# Designing a nanobody against a Deinococcus DUF3060 protein

A lone arginine stood among the hydrophobic and polar side chains of the site on the target, a DUF3060 domain-containing protein from Deinococcus. The site lay mostly on strands, and the binder was a 116-residue nanobody. Structures and binding outcomes alike were computed, and none was tested by experiment.

Target sequence: MPTSHTSPLAAALVAVLALHGVTAAQSATMTVPGLGQVLAGNATRQTLDCQGGAMTVNGNDNRVTLKGRCLRVSVNGNGNTVTAGTVGQIIVHGRGNAVRWHRAISGTRPAATLTGSGNTTPHY

Starting design: QVQLVESGGGLVQPGGRLRLSCAASGFTFGLFFMQWYRQSPGTERELVAAIAPGDGLTDYGDSVKGRFTISRDNAKTTVYLEMNSLKPEDTATYYCSAFDGLRRYWGRGTQVTVSS

Numbering ran sequentially along each chain and followed no antibody scheme. At the start, the binder's CDR1 placed F33 against target V32, L35, V38 and T56, and L31 against target N76. In CDR2, A50, L57 and D59 lay around target G34 and L35, while D55 formed a salt bridge with the arginine, R72. In CDR3, F99 covered target M30 and V32, and D100 made a backbone hydrogen bond to target N58. Each step mutated the best design so far, called the working design.

Step 1. Computed for F99W: weaker binding to the target. The phenylalanine in CDR3 had rested on target M30 and V32, whereas the tryptophan variant could not be placed with confidence. The larger ring may have been too bulky for this hydrophobic patch. F99 was retained.

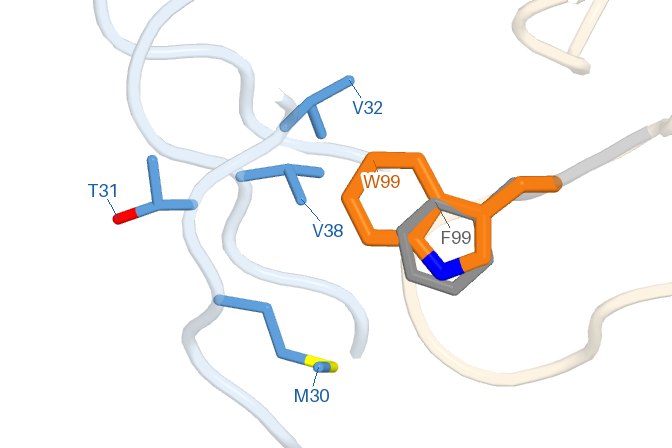
F99W laid onto the earlier design's pose, with the old side chain gray, the new one orange and target M30, T31, V32 and V38 blue. Each close-up shows one of several predicted models, with close polar atoms joined by dashes; the discussion ignores those that don't recur across predictions.

Step 2. The binder was changed by F33G, and the predicted result was impaired binding. The CDR1 ring had spanned target V32, L35, V38 and T56, and without it no reliable pose emerged. Glycine has no side chain, so it probably left this largely nonpolar surface uncovered. The mutation was dropped.

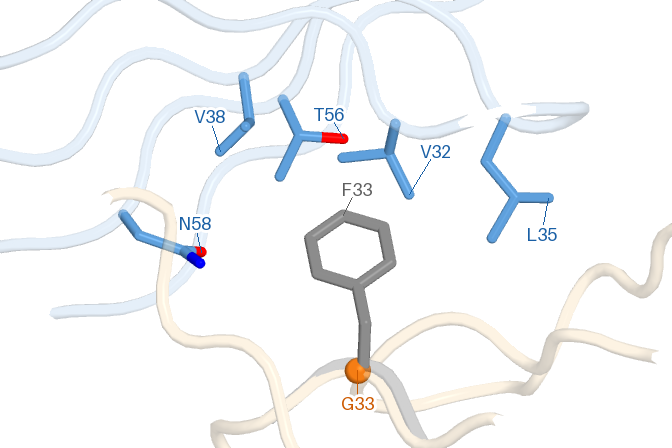
F33G superimposed on the earlier design's pose, with target V32, L35, V38, T56 and N58.

Step 3. There was reason to expect that G54N+L57M made binding stronger. In CDR2, G54 had only grazed target H93, but asparagine lay against that histidine and hydrogen-bonded to target N76. The longer, more flexible methionine kept leucine's contacts with target L35 and R72 and also reached target A54. Either mutation could have supplied the gain, and both entered the working design.

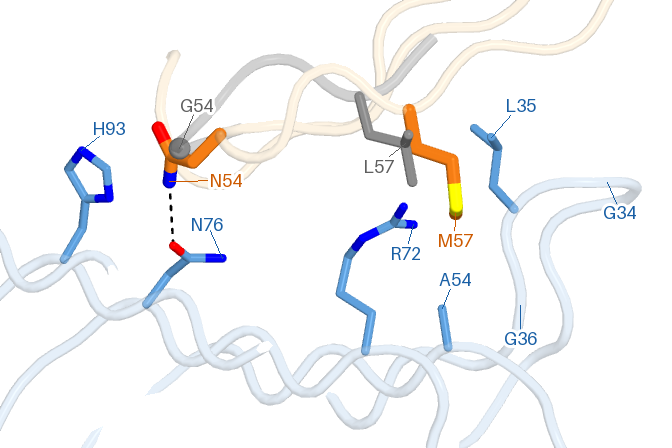
G54N+L57M among target residues including L35, A54, R72, N76 and H93.

Step 4. With F99W, now on the new background, the complex was predicted to be far less tight than with the working design. Exchanging the ring that covered target M30 and V32 again left the binder without a dependable pose. The CDR2 changes had apparently done nothing to accommodate tryptophan in CDR3, and F99 stayed.

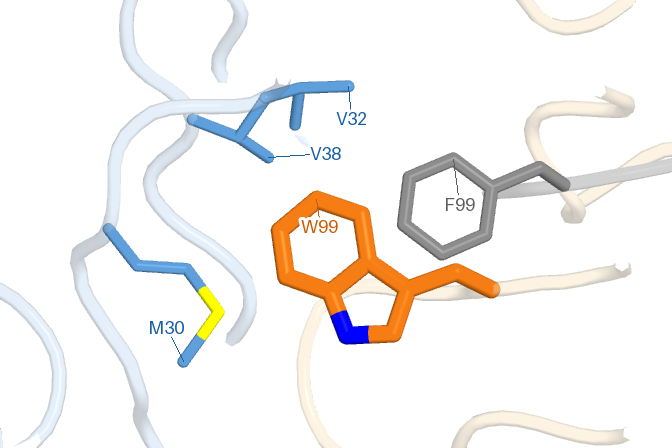
F99W beside target M30, V32 and V38.

Step 5. F32W was computed to be unfavorable for binding. Neither aromatic residue at this CDR1 position made lasting contact with the target. Elsewhere, binder Q35 gained a hydrogen bond to the backbone of target P33, so the contacts did not explain the decline. F32 was kept.

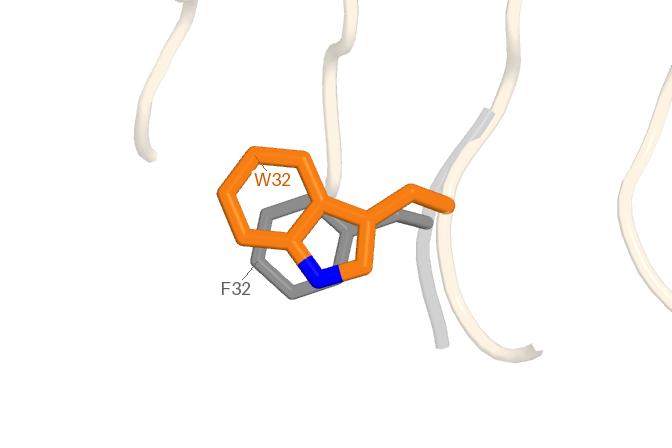
F32W, with no target residue near enough to be drawn.

Step 6. In the F33Y variant, modelled binding was far weaker than in the working design. Phenylalanine had sat on target V32, L35, V38 and T56, while the placement of the variant was uncertain. Tyrosine adds only a hydroxyl, but that group needs room and a hydrogen-bond partner, which this patch may not have offered. The mutation was discarded.

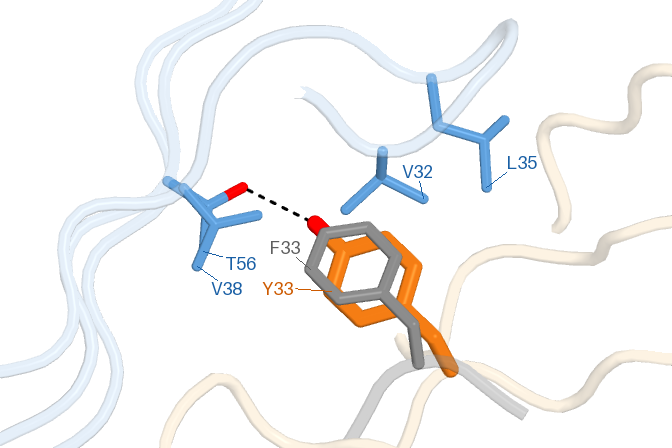
F33Y with target V32, L35, V38 and T56.

Step 7. Computed for N54I: much weaker binding. The CDR2 asparagine had hydrogen-bonded to target N76 and leaned on target H93, and its replacement gave no trustworthy pose. Isoleucine's branched, nonpolar side chain cannot form that bond, which plausibly made it a poor match for this polar part of the site. N54 remained.

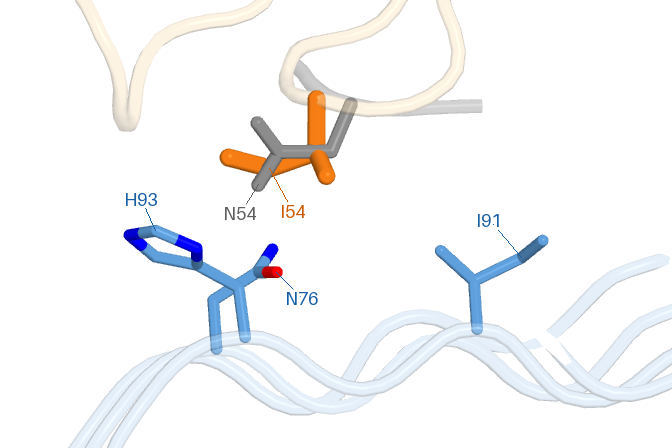
N54I near target N76, I91 and H93.

Step 8. The binder was changed by G101I, and a large impairment of binding was predicted. This CDR3 glycine had skimmed target A28, M30, V38 and A40, and the isoleucine variant found no convincing position on the target. Although those neighbours were hydrophobic, the loop probably lay too close to admit a bulky side chain, or needed glycine's backbone freedom. G101 was retained.

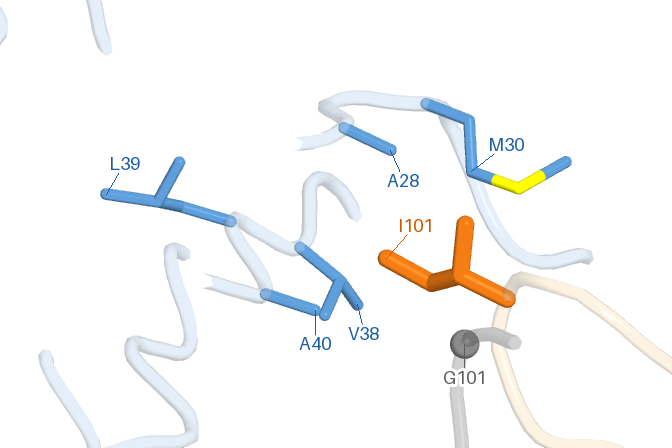
G101I with target A28, M30, V38, L39 and A40.

Step 9. There was reason to expect that A50G made binding far stronger. In the working design this CDR2 alanine touched target L35 only lightly, and glycine did the same. The difference appeared at binder D59, which now also rested on L35. Losing the methyl group may have let CDR2 settle around that leucine, though so small a contact change hardly accounted for the size of the gain. A50G was carried forward.

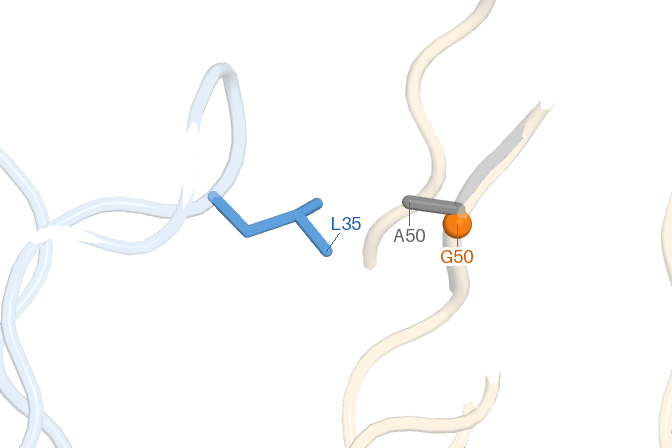
A50G next to target L35.

Step 10. D55T+L102V was predicted to be unfavorable. In CDR2, D55 had no persistent target contact at this stage, and threonine met target I91. In CDR3, L102 had brushed target Q26, A28 and A40, while the shorter valine brushed only A40. Binder F33 also lost its contact with target T56. The decline could not be assigned to either mutation alone, and neither was kept.

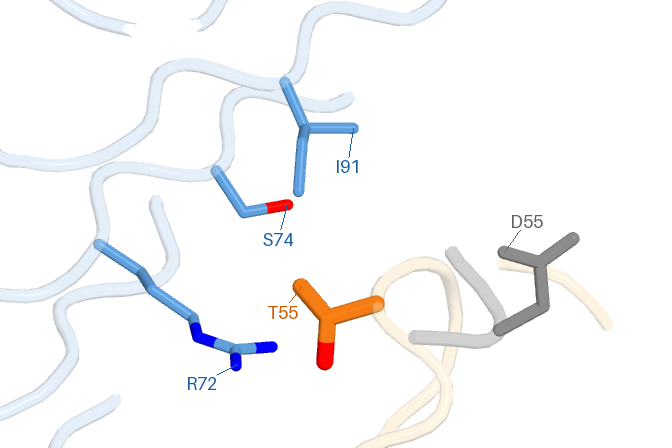
D55T with target R72, S74 and I91.

Step 11. In the D59S variant, computed binding was stronger than in the working design. Serine lay against target G34 and L35, just as the CDR2 aspartate had. Elsewhere, binder D55 came back against target R72, and binder L31 lost its packing against target N58. A small neutral side chain may have been easier to bury beside a leucine than a charged one. D59S joined the working design.

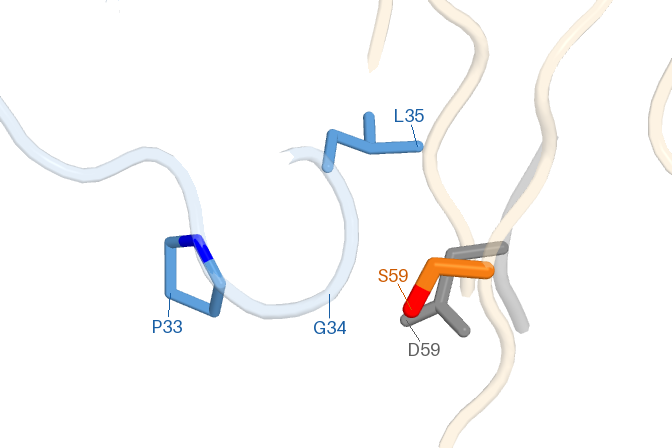
D59S beside target P33, G34 and L35.

Step 12. The complex between the target and the F33N variant was predicted to be much less tight. Where phenylalanine had covered target V32, L35, V38 and T56, asparagine yielded no reliable arrangement. Its short polar amide was presumably a poor substitute for a flat hydrophobic ring, and F33 stayed.

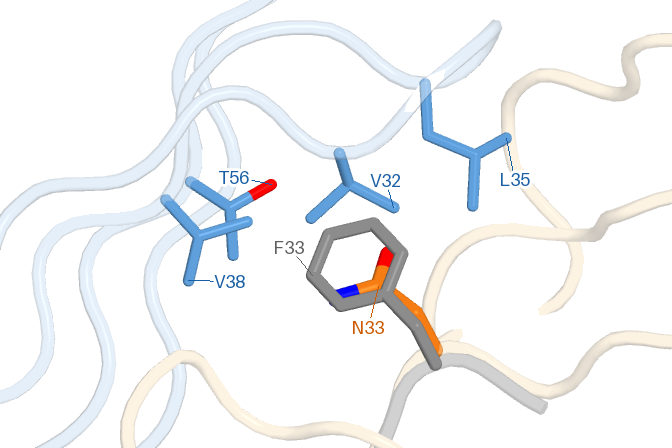
F33N with target V32, L35, V38 and T56.

Step 13. Computed for N54R: far weaker binding. Arginine still lay against target H93, but the hydrogen bond to target N76 was gone. Together with the isoleucine result, this suggested that the position needed a compact side chain able to pair with N76, and that contact with the histidine was not enough. N54 was kept.

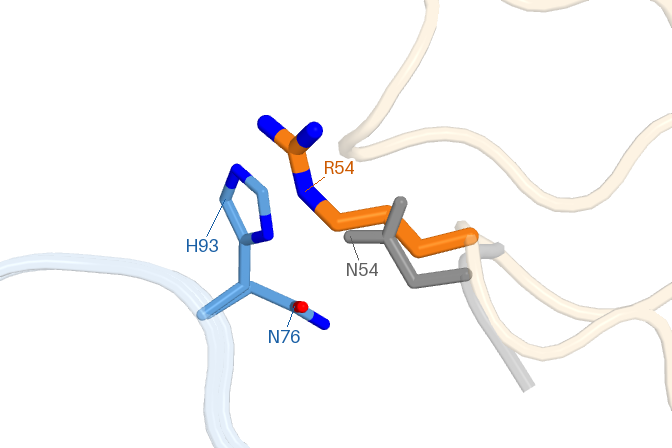
N54R near target N76 and H93.

Step 14. The binder was changed by D100G, and modelled binding suffered greatly. The backbone hydrogen bond from this CDR3 position to target N58 survived. Binder N54 gained contact with target I91 and a hydrogen bond to target H93, and binder F99 reached target V38, while binder M57 lost target A54. These shifts did not explain so large a loss, although glycine might have made the loop too flexible. D100 remained.

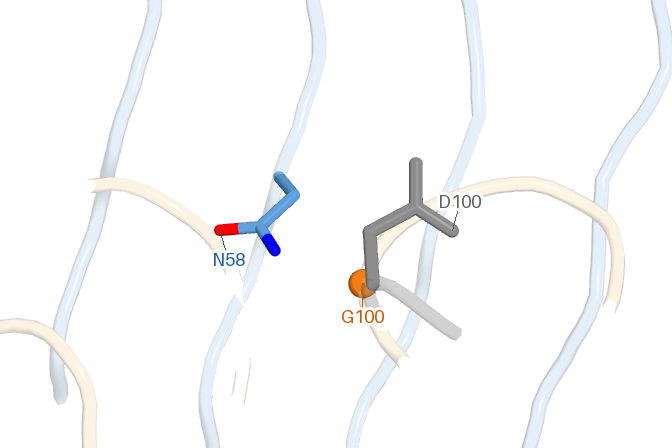
D100G beside target N58.

Step 15. There was reason to expect that F99K made binding far weaker. With lysine replacing the CDR3 ring on target M30 and V32, the binder could not be positioned with any certainty. Burying a charge against nonpolar side chains is costly, and the loss of the ring's broad face probably added to the penalty. The mutation was dropped.

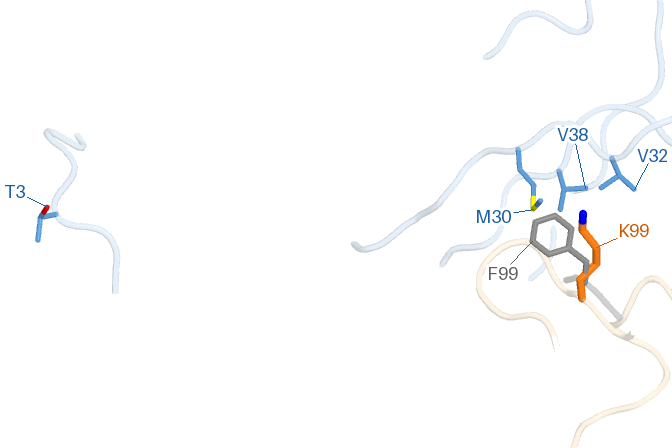
F99K with target T3, M30, V32 and V38.

Step 16. The P53L+M57L variant was predicted to bind less tightly than the working design. In CDR2, P53 had lightly touched target T56, S74 and N76, and leucine made firmer contact with T56. Returning position 57 to leucine preserved contact with target L35 but gave up target A54 and R72. That shorter reach or the loss of proline's rigidity could have been responsible, and neither mutation was carried forward.

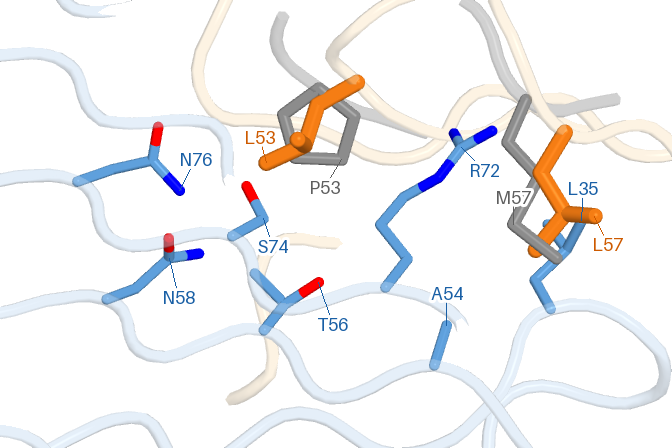
P53L+M57L among target residues including L35, A54, T56, R72, S74 and N76.

Step 17. F33I+F99L was computed to be strongly unfavorable. I33 kept target V32 and V38 but lost L35 and T56, and L99 kept target M30 but lost V32. Binder N54 gained a hydrogen bond to target S74 while losing its packing against H93. Binder D55 no longer lay against target R72, and binder D100 lost its backbone bond to target N58. The smaller aliphatic pair seemed unable to fill the space of the two rings, despite being hydrophobic. Both phenylalanines stayed.

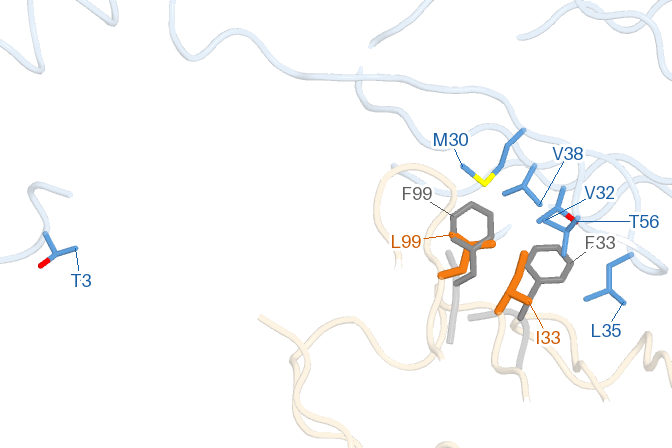
F33I+F99L with target T3, M30, V32, L35, V38 and T56.

Step 18. In the F33G variant, made this time on the remodelled CDR2 background, predicted binding was far weaker than in the working design. Removing the ring from target V32, L35, V38 and T56 once more left the pose unresolved. The gains in CDR2 apparently could not replace this contact, and F33 was retained.

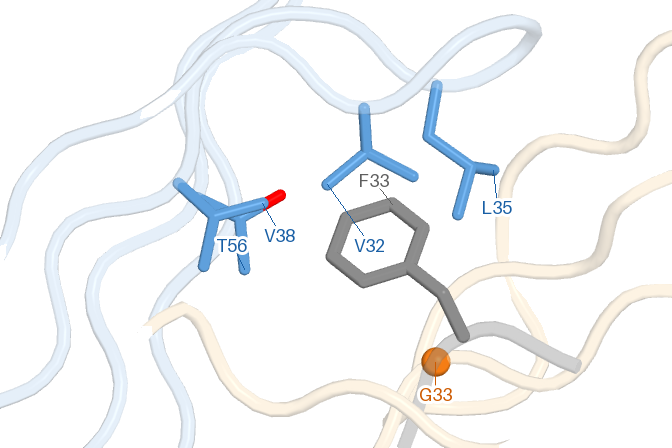
F33G with target V32, L35, V38 and T56.

Step 19. Computed for D55W: weaker binding to the target. The CDR2 aspartate had lain against target R72 and I91 and formed a salt bridge with the arginine. Tryptophan touched both and extended to target Q89, but could not pair charges with R72. The added surface probably did not repay the lost salt bridge, and D55 was kept.

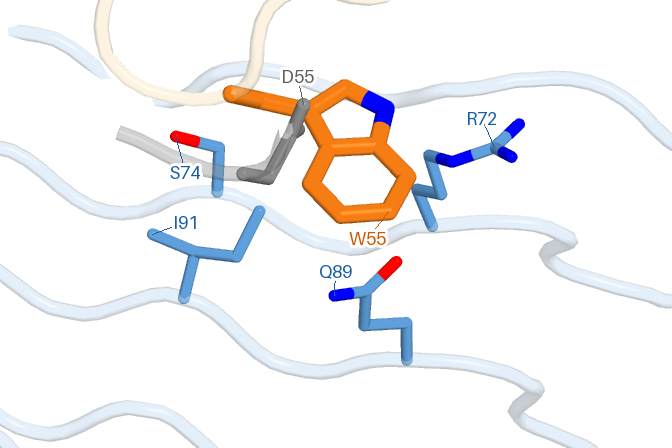
D55W near target R72, S74, Q89 and I91.

The best design overall was the one reached in step 11, carrying A50G+G54N+L57M+D59S, all in CDR2. It was predicted to bind far better than the starting design, and its interface was modelled with confidence.

Final design: QVQLVESGGGLVQPGGRLRLSCAASGFTFGLFFMQWYRQSPGTERELVAGIAPNDGMTSYGDSVKGRFTISRDNAKTTVYLEMNSLKPEDTATYYCSAFDGLRRYWGRGTQVTVSS

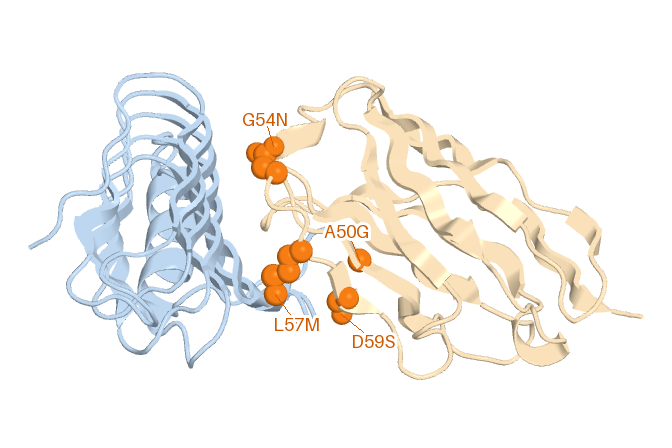
The whole final complex, with the target pale blue, the binder pale orange and the side chains that differ from the start as orange spheres.

## What the target wanted from a binder

The predictions favored phenylalanine at binder positions 33 and 99, covering the hydrophobic surface of target M30, V32, L35 and V38. Every variant that replaced either ring fared worse, whether the substitute was larger, smaller, polar or charged.

On the polar side of the site, they favored asparagine at binder position 54, hydrogen-bonded to target N76, and aspartate at 55, paired with target R72. Binder L31 and D100 made backbone hydrogen bonds to target N58. Around target G34 and L35, small neutral residues did best, with glycine at binder position 50 and serine at 59. Methionine at 57 spanned target L35, A54 and R72, although its contribution was never isolated.

Besides replacing either ring, the changes that the predictions disfavored most were isoleucine or arginine at binder position 54, glycine at 100 and a bulky isoleucine at 101. Tryptophan at 32 or 55 also lowered predicted binding despite bringing new contacts, so added contact alone was a poor guide to improvement.